Design review of a minibinder against phosphopantetheine adenylyltransferase

A helical tyrosine, ringed by binder side chains in the starting model, was the landmark of this site on phosphopantetheine adenylyltransferase from an Actinomycetes bacterium. All structures and outcomes here were computed, and none was confirmed by experiment.

Target sequence: MTIALIPGSFDPFHNGHLEVVERATLQFDSVVVAALRNPQKSEALFDLDQRREMMAESMAHLPTVSIVAVSTLLVEVAKEVNASAIVKGLRAVSDFESELQMAQMNRQLSGVETMFIPSSSSHSFIASRLLREVARYGGDVSAFVPPPVDRALRKKFEEGTL

Starting binder sequence: QSSLSESEEEKMEKEIQEFVIEILKERGLFSPEIEKLVRIYAKAIMKHFFKNNNMTLEEAKEKVKKEILQ

Here is the predicted structure of the unmutated complex.
């Protein structure tokens, strides 16, 4: 049984992330999507439980996908789920150097290789940041996120529109 | 309320859109897939910041740049 581990902050989860997960289900027997704390950010938009709930609803149609939302290190999650590979979307060339360094470090610490899925529609880091700002200022992001995420974003910023 | 005419709003909206696109292109982060999102963002910025009458176009650009680069 091959297991893909797809890590990310997913704050918020969006259609680019969903595409990467869907493509991973075609290559692996099961997929674990792991929402992790991002230590480089001072403030998360949604807590881990909120992110897990949104993703579970968004991916309910994918029976081989499970979701974990934890504050532990990626390498510990990889061991716990017995990951065959860490799978990530790859977008711009400017991101590749940092992703390569991270992949090399994760291999050293966990023994698990990182595989990249090149995605024409997934710019997960910048897309999530831009999505947050657009939603913060009342922009309609429904075309870019699953419906549960759209609802959560609208609710999050409801007080700021009045 | 905003005191800008429809033509002035459209011009400022276009300037904000082009500014965001330039920032993303300079960082290698722009693609056709997110252009629609950038247009929506420019409209939201226009509606939010300039209805206030307290922010200039240059002040709005500085805030937008900070939020995107953060």
């Amino acid at each position: 049984m091959t297991i893909a581990l797809i890590p990310g902050s997913f704050d918020p989860f969006h259609n680019g992330h969903l595409e990467v997960v869907e493509r991973a289900t075609l290559q692996f027997d099961s997929v674990v999507v792991a929402a992790l704390r991002n230590p480089q950010k001072s403030e998360a938009l949604f807590d881990l439980d909120q992110r897990r709930e949104m993703m579970a609803e968004s991916m309910a149609h994918l029976p081989t996908v499970s979701i974990v939302a934890v504050s532990t290190l990626l390498v510990e999650v990889a061991k716990e789920v017995n990951a065959s590979a860490i799978v990530k979307g790859l977008r711009a060339v400017s991101d590749f150097e940092s992703e390569l360094q991270m992949a090399q470090m994760n291999r050293q610490l966990s023994g698990v290789e990182t595989m990249f899925i090149p995605s024409s529609s997934s710019h997960s880091f910048i897309a999530s940041r831009l999505l947050r700002e657009v939603a913060r200022y009342g922009g309609d992001v429904s075309a870019f996120v699953p419906p549960p995420v759209d609802r959560a974003l609208r609710k999050k910023f409801e007080e700021g529109t009045l | 309320q905003s005191s800008l005419s429809e033509s002035e709003e459209e011009k400022m909206e276009k300037e904000i859109q082009e500014f965001v696109i330039e920032i993303l292109k300079e960082r290698g982060l722009f693609s056709p897939e997110i252009e629609k999102l950038v247009r929506i963002y420019a409209k939201a910025i226009m509606k939010h910041f300039f209805k206030n009458n307290n922010m200039t176009l240059e002040e709005a650009k500085e805030k937008v740049k900070k939020e995107i680069l953060q």

The binder had 70 residues, so every higher number below belongs to the target. That tyrosine, Y137, lay against Y41, A44, I45, H48 and F49 of the binder's second helix. On the same helix, L37 met the target's nonpolar L130, L131, V134 and F144. Each step altered the working design, meaning the best binder up to that point.

With L29F, E33D and K36E, the binder's predicted hold on the target loosened greatly. Loop residue L29 had touched target I126, while in the second helix E33 had met S120 and S121 and K36 had met F144. The variant could not be placed reliably, leaving no new contacts to explain the loss, and it was dropped.

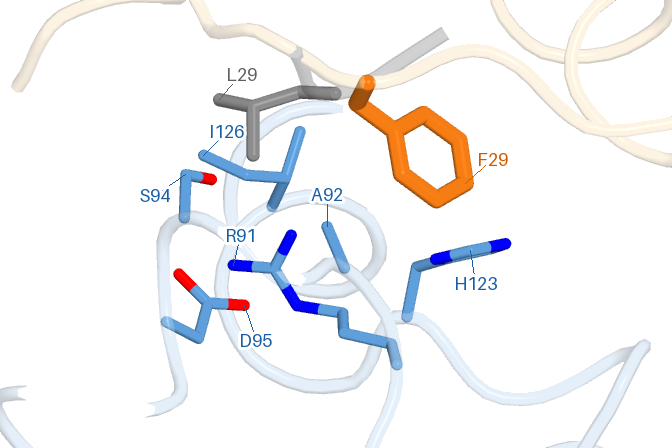
L29F overlaid on the earlier pose, with the old side chain gray, the new one orange and target residues, including R91, S94 and I126, blue. These views use one predicted model apiece and draw its polar contacts as dashes; some don't hold up in repeat predictions, and the text doesn't count them.

The K63H variant gained predicted affinity and became the working design. In the third helix, lysine had only grazed target Y137, whereas histidine formed a hydrogen bond to E133. The shorter, stiffer side chain may have presented a better-placed donor to that carboxylate. Binder I68 also settled against L130 and E133, although Q70 lost its backbone hydrogen bond with R129.

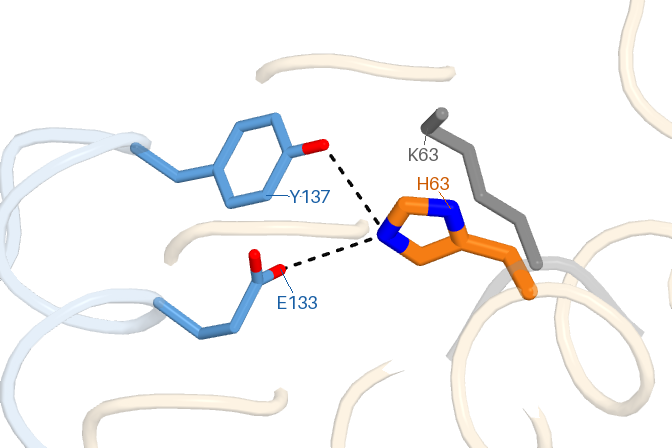
K63H beside target E133 and Y137.

With I68L and L69F, modelled binding improved, and both third-helix substitutions were kept. L68 retained the contacts with target R129, L130 and E133 and added a backbone hydrogen bond with R129. F69 reached I126, where leucine had lacked a steady partner. Covering more nonpolar surface plausibly helped, but neither substitution was tested alone.

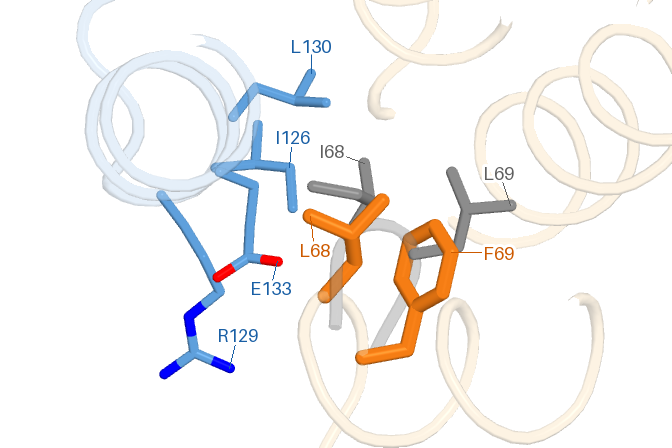
I68L and L69F with target I126, R129, L130 and E133.

My guess from the prediction was that L37D, I40N and E67A greatly weakened binding. L37 and I40 had covered the target's hydrophobic patch around L130, V134 and F144, and E67 had sat near the like-charged E133. No dependable pose emerged, and the variant was discarded. The cost of burying polar groups probably outweighed any relief of charge repulsion.

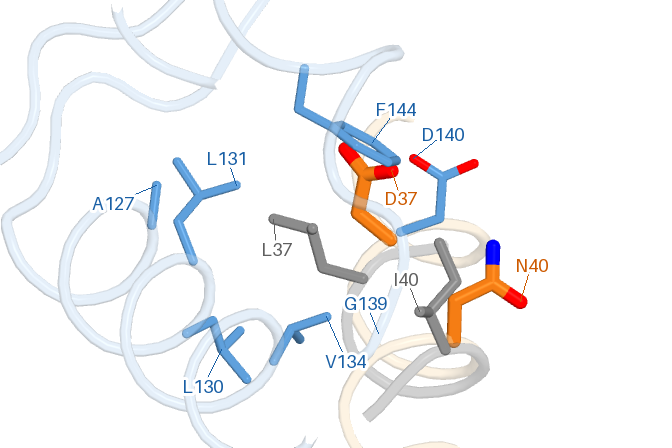
L37D and I40N overlaid on the earlier pose near target L130, L131, V134 and F144.

Following R27K and E67D, computed affinity stayed near that of the working design, which was retained. At first-helix position 27, either residue only brushed target S94. D67 added a hydrogen bond to Y137 but kept a negative charge beside E133. Binder L68 and Q70 lost contacts with R129, perhaps cancelling any benefit.

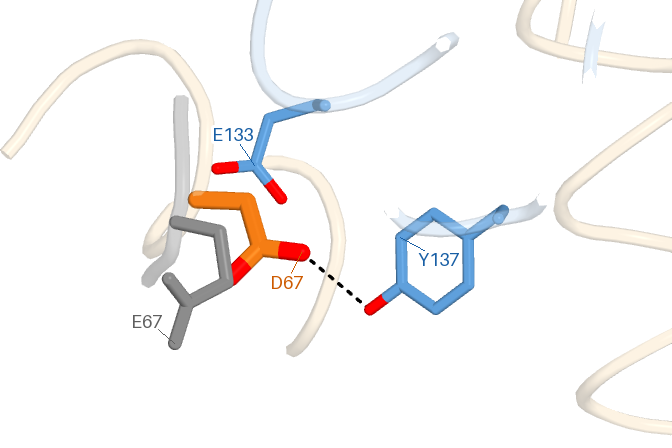
E67D beside target E133 and Y137.

With L29M, L37Q and Q70S, the modelled hold loosened sharply, and none was kept. The binder sat differently, with M29 against target A92 and S124 instead of I126. Q37 left L130 and L131 and only skimmed F144, while S70 lacked the backbone hydrogen bond with R129 that Q70 had by then recovered. A polar amide at 37 may have anchored the helix poorly.

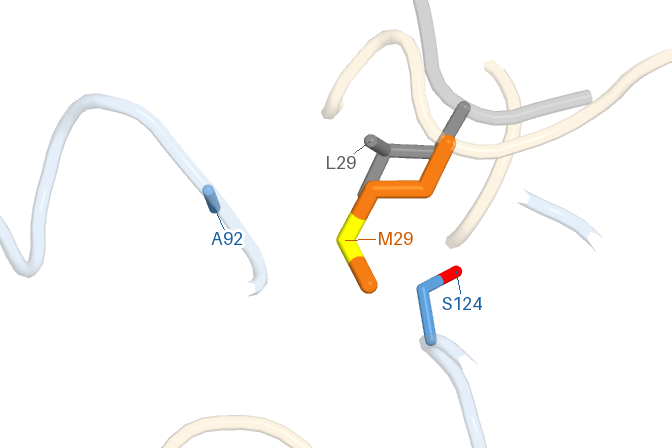
L29M near target A92 and S124, with the old binder overlaid on the new pose.

The I34A, I40K and Q70E variant lost much of its predicted affinity and was set aside without a reliable pose. In the second helix, I34 had covered target A127 and L130, and I40 had covered V134, G139 and F144. Shrinking one and charging the other probably undermined that nonpolar face, though the terminal substitution beside R129 could also have contributed.

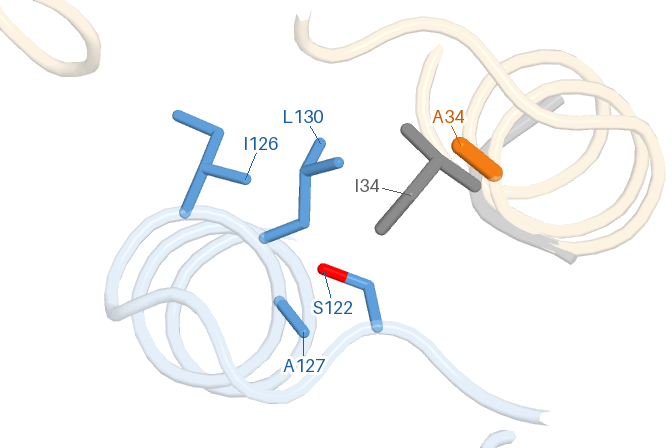
I34A overlaid on the earlier pose near target I126, A127 and L130.

With L29E, F30L and I45L, predicted binding improved, and all three entered the working design. In the loop, E29 gave up target I126 and approached the like-charged D95, while L30 lightly touched R91. L45 met Y137 as isoleucine had. These contacts did not explain the gain, which may have been indirect: binder S31 now rested on R91, and the hydrogen bond from H63 to E133 reappeared.

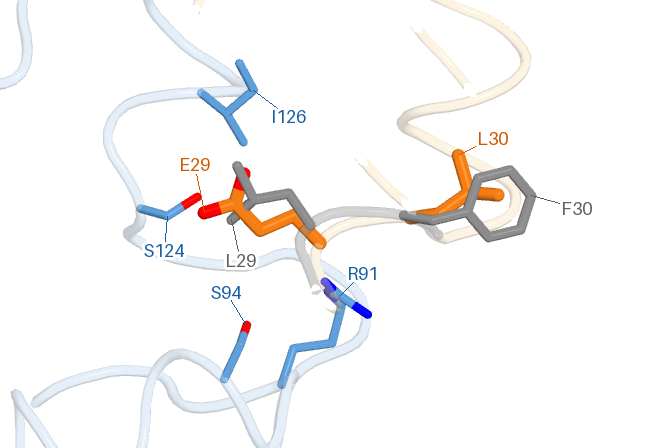
L29E and F30L with target R91, S94, S124 and I126.

My reading of the prediction was that L37M left binding essentially unchanged. Methionine touched target L130, L131 and F144 just as leucine had, suggesting that the patch accepted another flexible, nonpolar side chain of similar size. Leucine stayed.

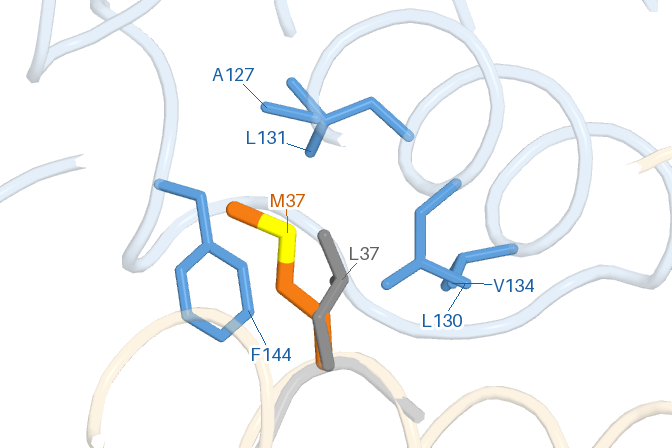
L37M among target L130, L131, V134 and F144.

Following S5T and T56S, expected affinity was maintained relative to the working design. Neither position, in the first helix and a loop respectively, had a steady target contact before or after. Binder F49 slipped off Y137 at no evident cost, and the pair was not adopted.

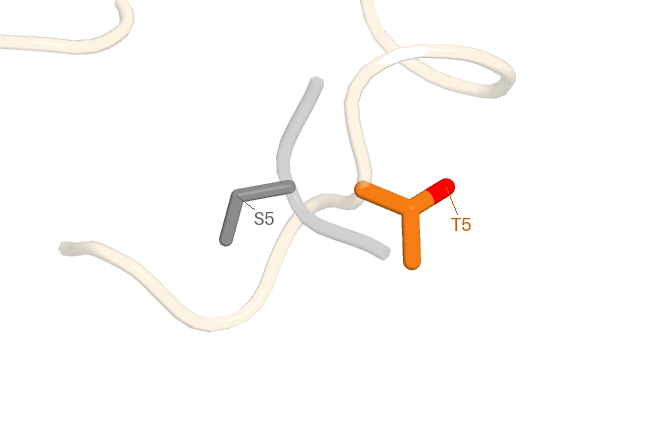
S5T, with no target residue close enough to be drawn.

With Y41R and L45W, the computed hold loosened severely, and both were rejected. Y41 had lain across target L130, E133, V134 and Y137 and hydrogen-bonded to E133, while L45 had leaned on Y137. Arginine could in principle pair with E133, but no credible pose formed. Loss of the ring at 41, crowding by tryptophan, or both may have been responsible.

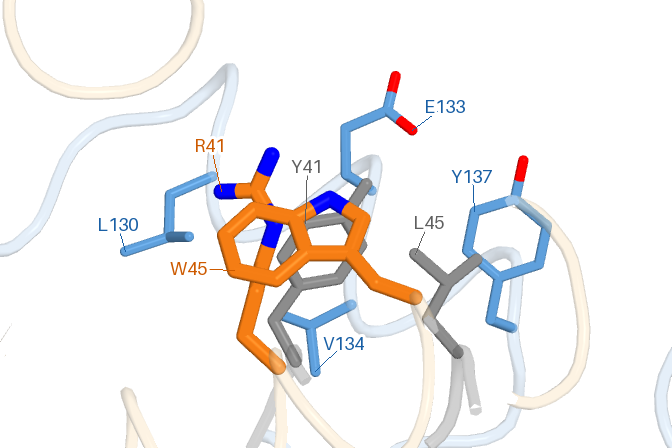
Y41R and L45W overlaid on the earlier pose near target L130, E133, V134 and Y137.

The L37E, V38H and E67S variant suffered a large loss of predicted affinity and was dropped. L37 and V38 had both rested on target L130, and E67 on E133. The variant had no trustworthy placement. As with aspartate, a carboxylate at 37 probably suited the hydrophobic patch poorly, though this step did not isolate it.

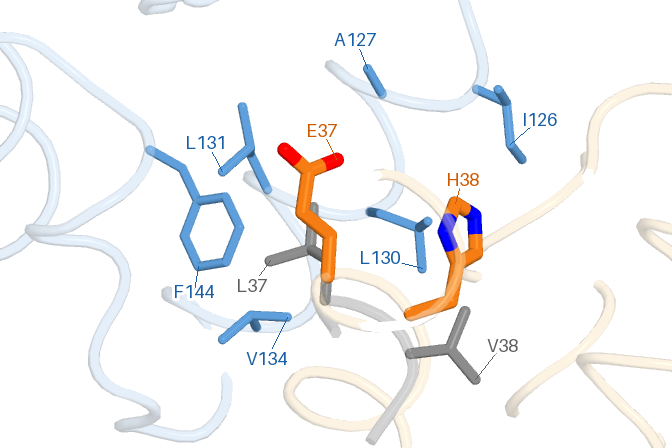
L37E and V38H overlaid on the earlier pose near target L130, L131 and F144.

With Y41F, L45F and F69Y, modelled binding weakened markedly, so the working design stood. Each new ring kept its predecessor's target neighbours, but F41 lacked the hydroxyl that had bonded to E133. Binder L24, G28 and S31 also lost their respective contacts with I126, S94 and R91. The missing hydrogen bond was a plausible cause, as was a shift forced by added bulk.

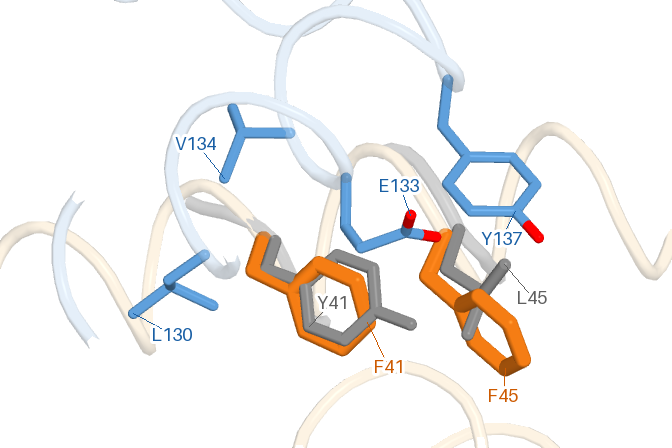
Y41F and L45F with target L130, E133, V134 and Y137.

My guess, going by the model, was that L24V and Q70N weakened binding by a wide margin. L24 in the first helix had reached target I126, and Q70 had made a backbone hydrogen bond with R129. Valine may have been too short to fill leucine's place, but without a dependable pose the cause stayed uncertain. Neither was kept.

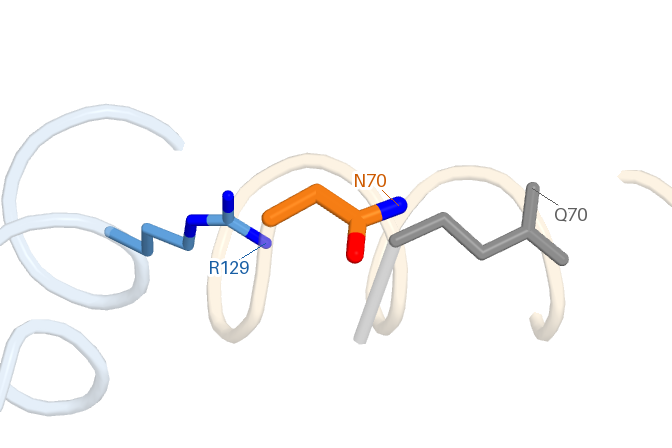
Q70N overlaid on the earlier pose beside target R129.

Following L24F, H48Y and N53G, predicted affinity remained about level with the working design, which stayed in place. F24 reached target L130 as well as I126, Y48 took over histidine's contact with Y137, and loop position 53 still had no steady partner. Gains may have balanced losses, since binder E29 acquired a hydrogen bond with S94 as G28 lost its own.

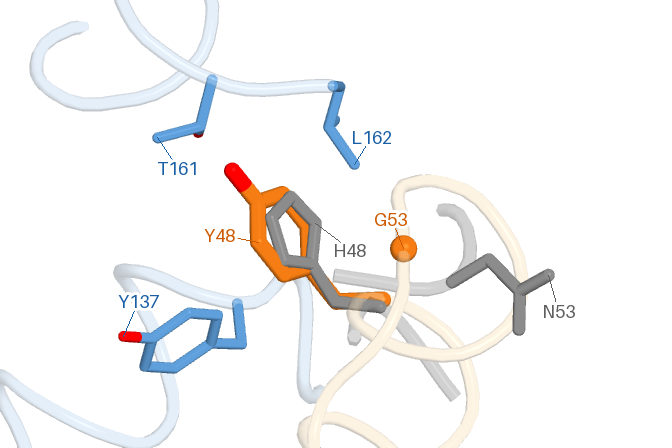
H48Y and N53G with target Y137, T161 and L162.

With R27K and S31R, the expected hold was about the same, and neither was carried forward. K27 preserved a backbone hydrogen bond with target S94. In the loop, R31 lay against R91 as serine had and bonded to its backbone, but repulsion between the arginines may have offset that bond.

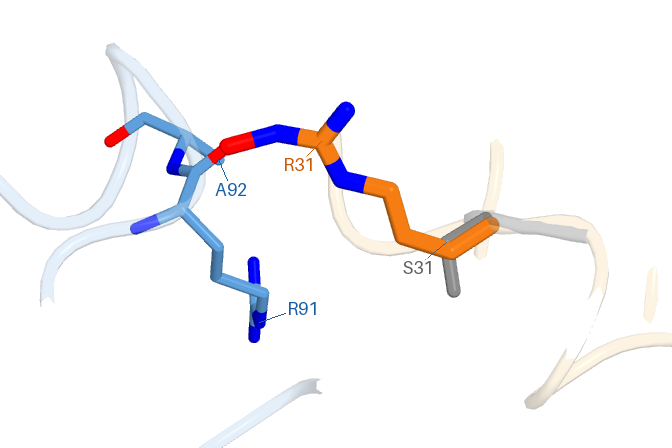
S31R beside target R91 and A92.

The S31E, L37Y and H48V variant lost a great deal of computed affinity and was discarded. S31 had touched target R91, L37 the hydrophobic patch and H48 the ring of Y137, and their replacements yielded no reliable pose. Tyrosine may have been too bulky or polar at 37, although the other substitutions could have shared the blame.

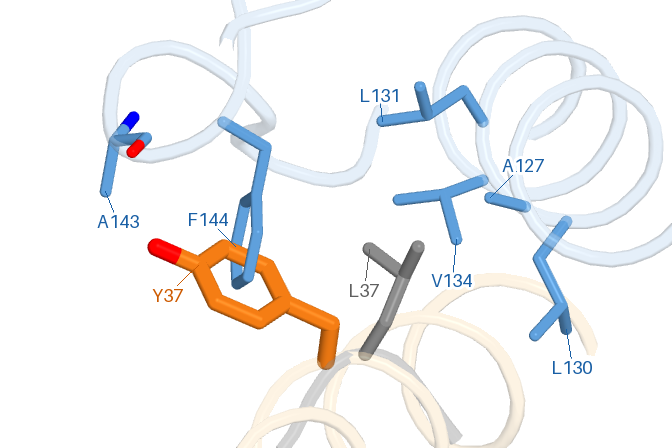
L37Y overlaid on the earlier pose near target L130, L131, V134 and F144.

The best design overall carried L29E, F30L, I45L, K63H, I68L and L69F. It was predicted to bind far better than the starting binder, with a confidently modelled interface.

Final binder sequence: QSSLSESEEEKMEKEIQEFVIEILKERGELSPEIEKLVRIYAKALMKHFFKNNNMTLEEAKEHVKKELFQ

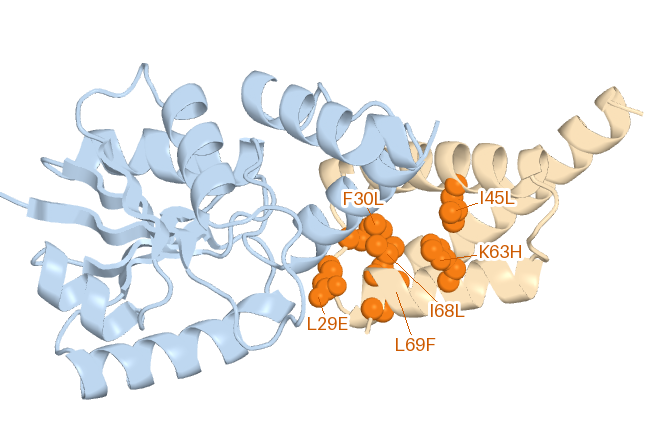
The whole final complex, with the target pale blue, the binder pale orange and side chains that differ from the start as orange spheres.

The predictions favored a nonpolar helical face, built from binder I34, L37, V38 and I40, over the target's A127, L130, L131 and F144. Position 37 accepted leucine or methionine. Beside this face they favored tyrosine at 41, with its ring on the target helix and its hydroxyl at E133, and a cluster of A44, L45, H48 and F49 around Y137. In the third helix, histidine at 63, a hydrogen-bond partner for E133, was the only substitution to improve predicted binding on its own. Leucine at 68 and phenylalanine at 69 helped as a pair, along R129 and I126, and a large nonpolar residue at 24 also covered I126. The binder loop near R91 and S94 tolerated more variety.

The predictions argued against charged or polar residues at 37 and 40, smaller side chains at 24 and 34, and replacing Y41 while placing a bulky aromatic at 45. Each of those warnings came from combined substitutions, so none was pinned to a single position. Extra hydrogen bonds from positions 31 and 67 brought no clear predicted gain in variants that left like charges side by side.